# Antibody Fv variants against a Knr4/Smi1-like protein

The target is a Knr4/Smi1-like domain-containing protein from Flavobacterium.

Target sequence (residues named without a prefix): MTKDLVNLTVKYSFPKRDLKSSIEIADIESYSNLKLPEDYVYYLENYFGFDQFIGVEFIKLWSLEEIIEANESYNIVNELQQTIGIGSNGSGEFIGIEFDENENIKIILSPFIDLDSKYNIEIGSSFTDFLIRLDNGVDWF

Starting Fv (heavy chain H: and light chain L:, each numbered sequentially): VH: QVQLVQSGAEVKKPGASVKVSCKASGYPFISYGVHWVRQAPGQGLEWMGYISSRFGLTKYNEKFKGKATMTSDTSASTAYMELSSLRSDDTAVYYCARETTGNLGMAYWGQGTTVTVSS VL: DIVMTQSPSTLSASVGDRVTITCKASQSIIRQVAWYQQKPGKAPKLLISDTSKLESGVPSRFSGSGSGTEFTLTISSLQPDDFATYFCQQNQYVPATFGQGTKLEIK

Folding the sequences together gives this model.
């Protein structure tokens, strides 16, 4: 993880985790068969969710405890392959991490209805970059 | 407050078309999709389709493909549904409805537009 | 398409009664079932989303539960304002199908 991620979590007062979760990173990686990026893992281990504006956009980022249940509820992992949901924009779209065949990642926005990767749009090249773009006032397009 | 205001009632002859409007206010229109639902007289609710202004996505109930055309105008915060080649069994109340956060249902509904098709 | 079948089609009950309406899906649904109330001449009103999430402004006497193929709406103590028609809807898969409705009538 980068200095930029730490600075952003301080700037926006991400709720610090104060209790150990019964859910571990390994549980999520086993569930999805995906290796989570290190900066996103830092968020999951140190904070328990987030839901407020960054710049002009509202985001809800799911906590470690919420990831599996949310992905099951929306069927994201099963329908999209190589994609795990990590939150929403508070409306009709989810935020996810999409992996390519070489395990490179991008952060995506996609509709909750009719899950199909052809609708995915890139909103970050990493979890940290996604937050930086929002902090700079970039909207979803 | 979130509000969806639909165009007024229409009386049409068989073979005509009608375009129902759904003007939205009180929320960022581009961020939420709109569902269309019909209710024939004395009948239940029937989902017709969904449109997302952000992604240009339209999904139709197969029953209404070729009958209904859903569009939107983001600059006017308005969704539209056009019904073509009207028949008497297209007589119904047509509702637009805004999705919930996370598209878990239809949170805000228009007042309905009655379309009557008679010779 | 997933068929949602409600039971009963008509339910007669008195103020204060506990009532339950059941919705069966023709195939398994993870949890995206919604419940709506509709009064004559009015648009439907969303009561419950995501099986059990009570929508803002909806009285706490309404509750939802279920999983798989069977989902229920419960009204714990029926009030005069609750006499209406109720619809379930699955929103998990396209097309987002409604049940046929349950008319709740005063006994």
């Amino acid at each position: 993880m980068t200095k930029d991620l730490v600075n952003l979590t301080v700037k926006y007062s991400f709720p610090k985790r104060d209790l150990k979760s019964s859910i571990e990173i390994a549980d999520i990686e086993s569930y999805s068969n995906l290796k989570l990026p290190e900066d996103y893992v830092y968020y999951l281990e140190n904070y328990f969710g987030f839901d407020q504006f960054i710049g002009v956009e509202f985001i809800k980022l799911w906590s470690l405890e919420e990831i599996i249940e949310a992905n099951e509820s929306y069927n994201i992992v099963n329908e999209l392959q190589q994609t795990i949901g990590i939150g929403s924009n508070g409306s009709g779209e989810f935020i996810g991490i999409e992996f390519d065949e070489n395990e490179n990642i991008k952060i995506i926005l996609s509709p909750f209805i009719d899950l199909d990767s052809k609708y995915n749009i890139e909103i970050g090249s990493s979890f940290t970059d996604f937050l930086i773009r929002l902090d700079n006032g970039v909207d979803w397009f | 407050q979130v509000q969806l205001v639909q165009s007024g009632a229409e009386v049409k002859k068989p073979g005509a078309s009608v375009k129902v409007s759904c003007k939205a206010s009180g929320y960022p229109f581009i961020s939420y999709g709109v569902h269309w639902v019909r209710q024939a007289p004395g009948q239940g609710l029937e989902w017709m389709g969904y449109i997302s202004s952000r992604f240009g996505l339209t999904k139709y109930n197969e029953k209404f493909k070729g009958k209904a055309t859903m569009t939107s105008d983001t600059s006017a915060s308005t969704a539209y549904m056009e019904l073509s080649s009207l028949r008497s069994d297209d007589t119904a109340v047509y509702y637009c409805a805004r999705e919930t956060t996370g598209n878990l249902g239809m949170a805000y509904w228009g007042q309905g537009t009655t379309v009557t098709v008679s010779s | 398409d997933i068929v949602m079948t409600q039971s009963p089609s008509t339910l007669s009950a008195s103020v204060g009664d506990r009532v339950t309406i059941t919705c069966k899906a023709s195939q398994s649904i993870i949890r995206q079932v919604a419940w709506y109330q509709q009064k004559p001449g009015k648009a439907p009103k969303l009561l419950i989303s995501d099986t059990s999430k009570l929508e803002s402004g909806v009285p706490s006497r309404f509750s939802g539960s279920g999983s798989g193929t069977e989902f229920t709406l419960t009204i714990s103590s029926l009030q005069p304002d609750d006499f209406a028609t109720y619809f379930c809807q699955q929103n998990q898969y396209v097309p987002a199908t409604f049940g046929q409705g349950t008319k709740l009538e005063i006994k």

All structures are predicted, and differences in binding come from a computational model that scores the interfaces, not from measurement.

## Candidate 1

With H:F55M, H:K59Y and L:R31L, computed binding goes down from the starting Fv, which is the first template. In the template, H:F55 lies against a patch around target P111 and I121, while H:K59 and L:R31 form salt bridges with D114 and E69. The variant cannot be placed reliably, but removing both positive charges may be the cost.

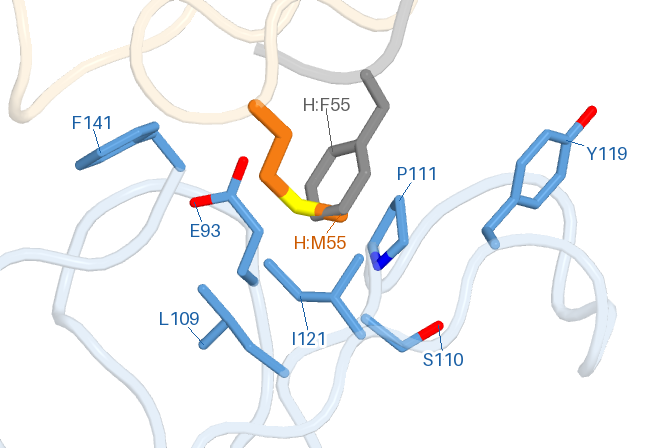
H:F55M near target P111 and I121, with the old side chain gray, the new one orange and target residues blue. Dashes in these pictures mark polar contacts in a single prediction; the description keeps to bonds found in a majority of the models.

## Candidate 2

Pairing H:F55M with L:V94P gives a far better predicted binder, which becomes the template. Methionine keeps E93, P111 and I121 but loses L109 and S110, and proline only grazes I113, where valine sits snugly. These thinner contacts do not explain the gain. Proline might stiffen CDR-L3 favorably, although neither change is tested alone.

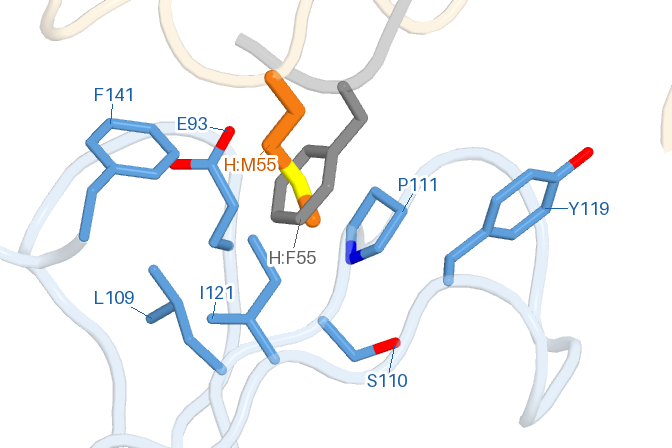
H:F55M beside target E93, L109, S110, P111 and I121.

## Candidate 3

The predicted effect of H:Y50M, H:R54F and H:G102I is strongly negative. In the template, H:Y50 contacts I113, H:R54 pairs with E57 and E93, and the H:G102 backbone hydrogen-bonds to Y74 and S91. The new arrangement is uncertain. Phenylalanine cannot replace the salt bridges, and a branched isoleucine may suit this polar site poorly.

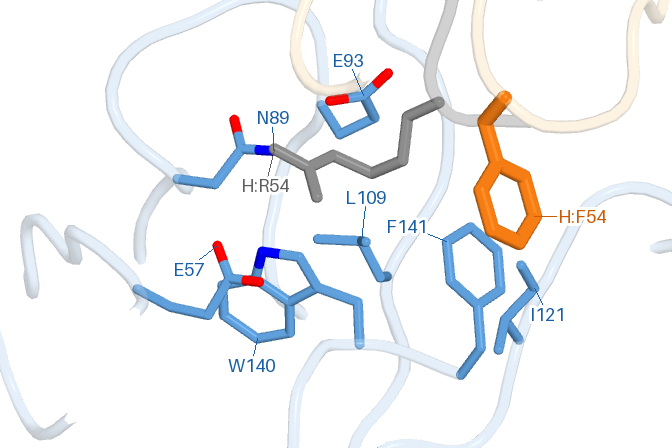
H:R54F, laid onto the template's pose, near target E57, E93, W140 and F141.

## Candidate 4

The variant carrying H:S31L and L:R31Y comes out far behind. In the template, H:S31 bonds to S91 through its backbone, and L:R31 engages E69 and S73 on a target helix. No dependable pose emerges, so the lost charge and the added bulk of leucine are only possible causes.

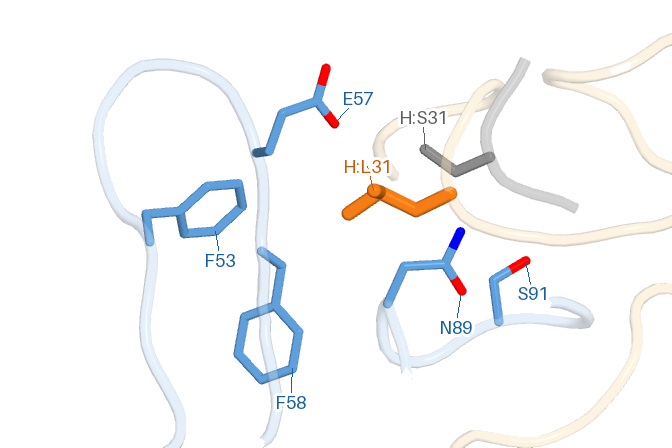
H:S31L with target F53, E57, F58, N89 and S91.

## Candidate 5

H:T101Y with L:I30H is inferior by the score. Tyrosine reaches K60 and S88 but gives up threonine's hydrogen bond to the G90 backbone. Histidine keeps isoleucine's contacts with E72, S73 and N75 and adds hydrogen bonding to E72, while L:R31 loses its bond to S73. The added contacts apparently do not pay for what is disturbed.

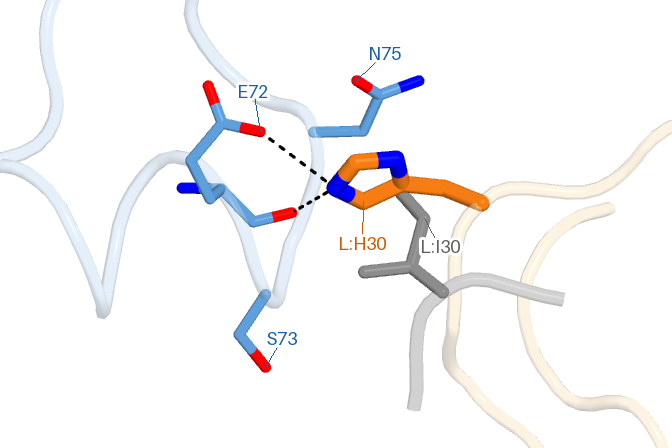
L:I30H beside target E72, S73 and N75.

## Candidate 6

After H:R54G, L:R31Q and L:Y93N, computed binding drops sharply. The template's H:R54 pairs with E57 and E93 and lies against W140 and F141, L:R31 pairs with E69, and L:Y93 only brushes the target. The variant's contacts are unresolved, but losing both arginines opposite acidic residues is a plausible cause.

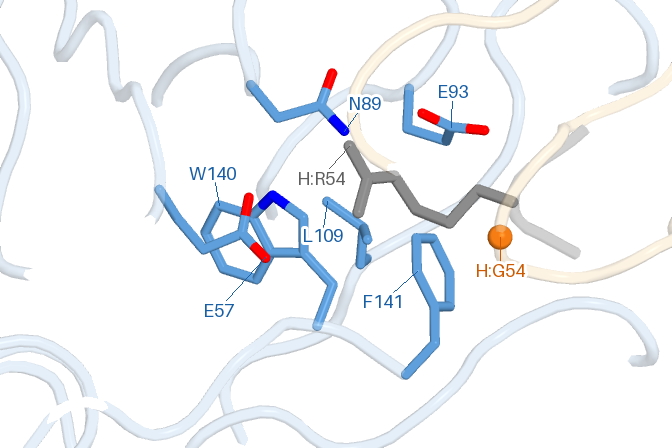
H:R54G near target E57, E93, W140 and F141.

## Candidate 7

Combining H:S31M and H:E99D makes a much poorer predicted binder. In the template, the H:S31 backbone bonds to S91 and H:E99 bonds to the G92 backbone. The shorter aspartate may not reach, or methionine may crowd this loop, but the modelled complex is too uncertain to tell.

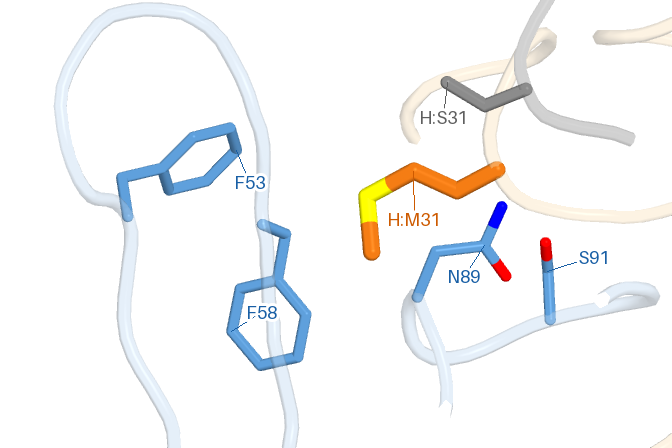
H:S31M with target F53, F58, N89 and S91.

## Candidate 8

For H:Y32F with H:T101P, the predicted effect is positive, and both enter the template. Phenylalanine rests on S91 as tyrosine does, suggesting that the hydroxyl is dispensable. Proline gives up the hydrogen bond to G90 and only skims G90 and S91. The contacts offer no explanation, though proline may help hold CDR-H3 in a suitable shape.

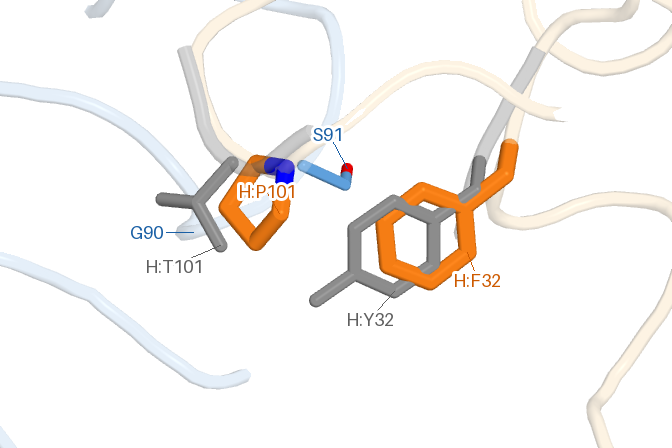
H:Y32F and H:T101P beside target G90 and S91.

## Candidate 9

H:M55F, H:G102D and L:Y93H together come out far ahead, and all are carried forward. The restored phenylalanine covers methionine's patch and extends to L109, Y119 and F141. Aspartate keeps glycine's backbone bonds to Y74 and S91, adding a salt bridge to K60 and a hydrogen bond to S88. L:H93 loses tyrosine's faint contact with N75.

Nearby, H:N103 gains contact with F112 and L:Q32 gains a bond to S73, while L:Q92 loses one. Broader aromatic packing and the new charge pair are both plausible contributors, but their shares cannot be separated.

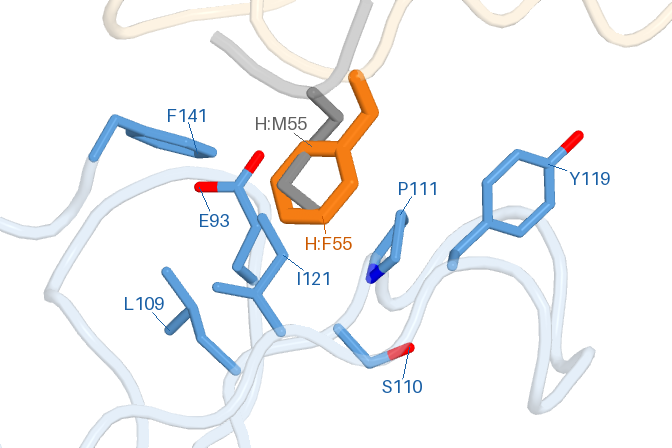
H:M55F among target L109, P111, Y119, I121 and F141.

## Candidate 10

The Fv with L:I30Y and L:R31K is markedly inferior by the score. Tyrosine meets the same helical residues as isoleucine: E69, E72 and S73. Lysine retains the E69 salt bridge but lacks arginine's packing against S73. So small a difference hardly accounts for the large loss, though side-chain shape may matter here as well as charge.

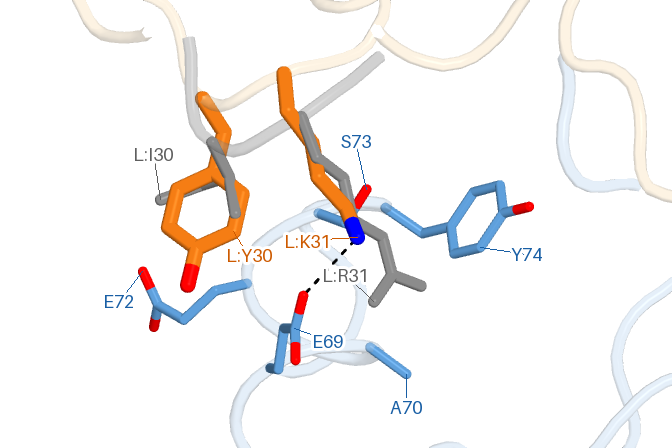
L:I30Y and L:R31K beside target E69, E72 and S73.

## Candidate 11

With H:S31K, H:D102G and H:M106L, computed binding goes down steeply. The pose shifts, and lysine pairs with E57 and D139 in place of the backbone bond to S91. Glycine loses aspartate's bonds to K60, Y74, S88 and S91, and H:F55 slips off L109 and S110. Neither H:M106 nor H:L106 makes lasting target contact. The new salt bridges seem unable to replace the lost network.

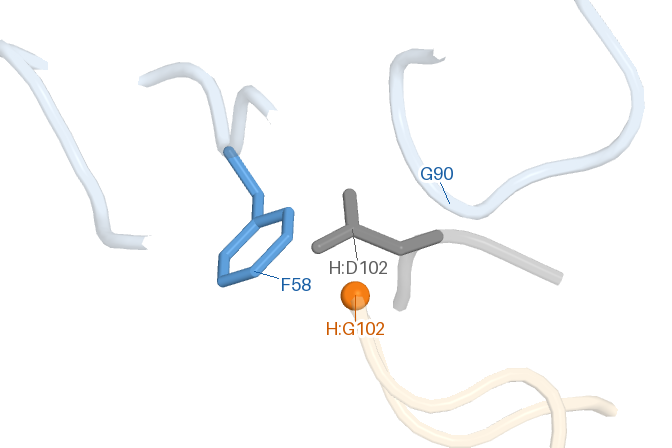
H:D102G near target F58 and G90, with the template laid onto the new pose.

## Candidate 12

Introducing H:Y50W and H:N103Y has a strongly negative predicted effect. Tryptophan keeps the I113 contact, and H:Y103 extends from F112 to G92 and I113. However, neighboring H:D102 loses its hydrogen bonds to S88 and S91, suggesting that the extra bulk displaces CDR-H3.

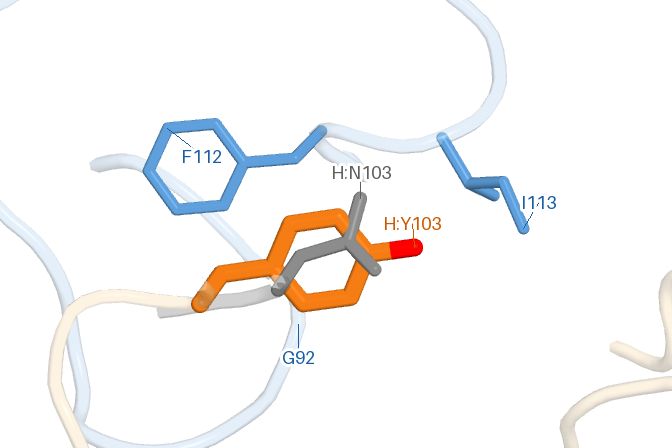
H:N103Y with target G92, F112 and I113.

## Candidate 13

H:Y50D plus H:D102N falls far behind the template in the prediction. Asparagine preserves the hydrogen bonds of H:D102 and touches F112, but loses the K60 salt bridge. H:D50 still meets I113, now setting a charge against a hydrophobic side chain, and H:F55 loses L109 and S110. Either change could be responsible.

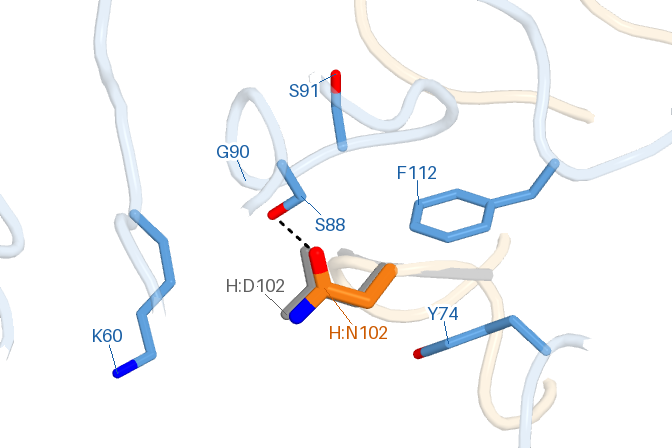
H:D102N among target K60, Y74, S88, S91 and F112.

## Candidate 14

The pair H:P101S and H:N103R yields a far poorer predicted binder. In the template, H:P101 lies lightly on G90 and S91, and H:N103 rests against F112. The variant has no trustworthy placement. Serine may loosen the loop, or arginine may be too large for its site.

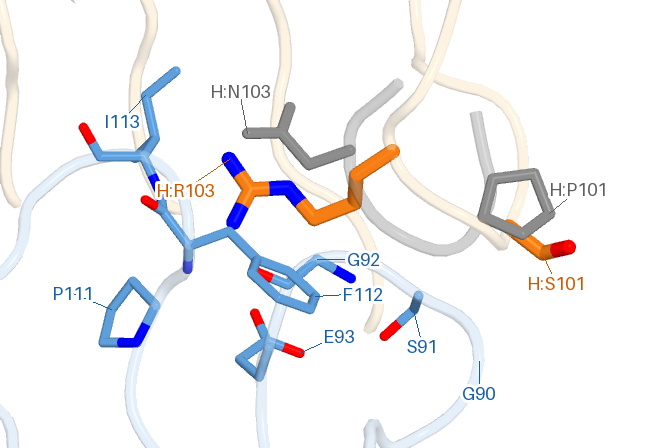
H:N103R and H:P101S, laid onto the template's pose, near target G90, S91 and F112.

## Candidate 15

H:F32L, H:F55L and H:D102N produce a design that is far inferior by the score. H:L32 no longer holds S91, and H:L55 keeps only E93, P111 and I121 of the phenylalanine patch. H:N102 merely grazes Y74, without aspartate's polar network. Reduced packing and lost polar bonds probably both contribute.

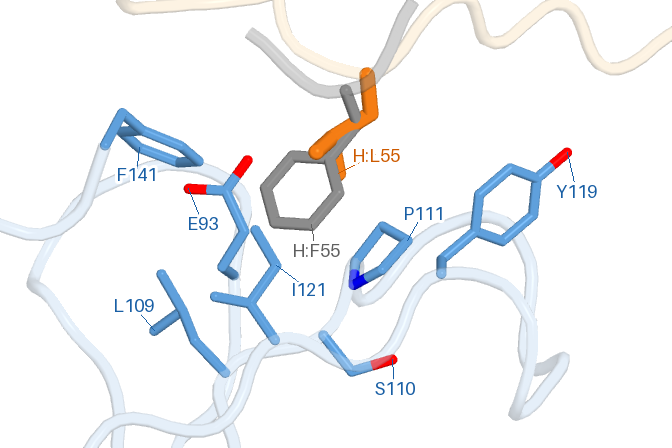
H:F55L among target E93, L109, P111, Y119 and I121.

## Candidate 16

On making H:S31A, H:Y50R and L:Q32M, computed binding goes down substantially. Alanine keeps the backbone bond to S91, while arginine replaces an aromatic ring with a charged side chain beside I113. Methionine contacts S73 and Y74 without glutamine's hydrogen bonds, and H:D102 loses its bond to S91. Poorly matched polarity at both I113 and S73 may explain the decline.

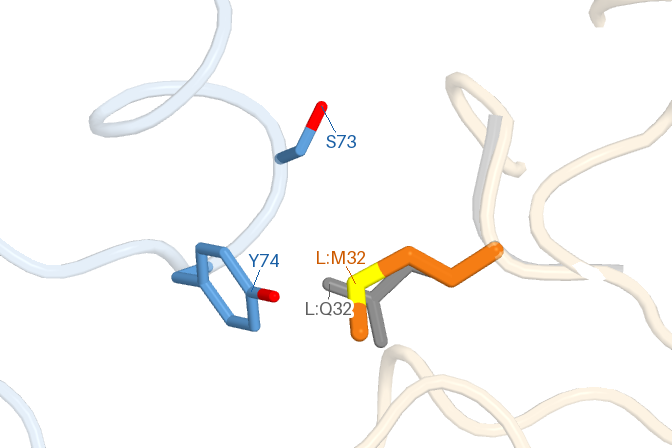
L:Q32M beside target S73 and Y74.

## Resulting design and target preferences

Candidate 9 ranks highest and is a far better predicted binder than the starting Fv. It differs by H:Y32F, H:T101P, H:G102D, L:Y93H and L:V94P.

Final sequence: VH: QVQLVQSGAEVKKPGASVKVSCKASGYPFISFGVHWVRQAPGQGLEWMGYISSRFGLTKYNEKFKGKATMTSDTSASTAYMELSSLRSDDTAVYYCARETPDNLGMAYWGQGTTVTVSS VL: DIVMTQSPSTLSASVGDRVTITCKASQSIIRQVAWYQQKPGKAPKLLISDTSKLESGVPSRFSGSGSGTEFTLTISSLQPDDFATYFCQQNQHPPATFGQGTKLEIK

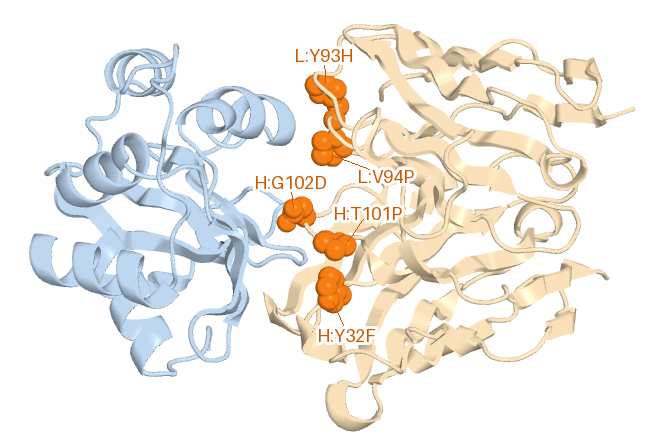
The final complex, with the target pale blue, the binder pale orange and side chains that differ from the start as orange spheres.

Because every candidate combines changes, preferences at single positions are inferences. At the target surface formed by K60, Y74, S88 and S91, the predictions favor a short, acidic H:D102 that supplies both a salt bridge and hydrogen bonds. H:S31 and H:F32 also meet S91, while H:N103 contacts F112 and H:L104 contacts Y74. H:P101 and L:P94 accompany gains despite little contact, perhaps through loop shape.

On the hydrophobic surface, the favored design sets H:Y50 against I113, and H:F55 and H:L57 around P111. Phenylalanine gives the broadest coverage, although H:M55 also appears in an improved candidate. The target's acidic residues are met by basic partners: H:R54 for E93, H:K59 for D114 and L:R31 for E69. Along that helix, L:I30 provides packing and L:Q32 hydrogen-bonds to S73.

The predictions disfavor combinations that remove these charge pairs, put a charge in place of H:Y50, or enlarge H:S31 or H:N103. They favor keeping the polar network around H:D102 intact over adding contacts at its expense.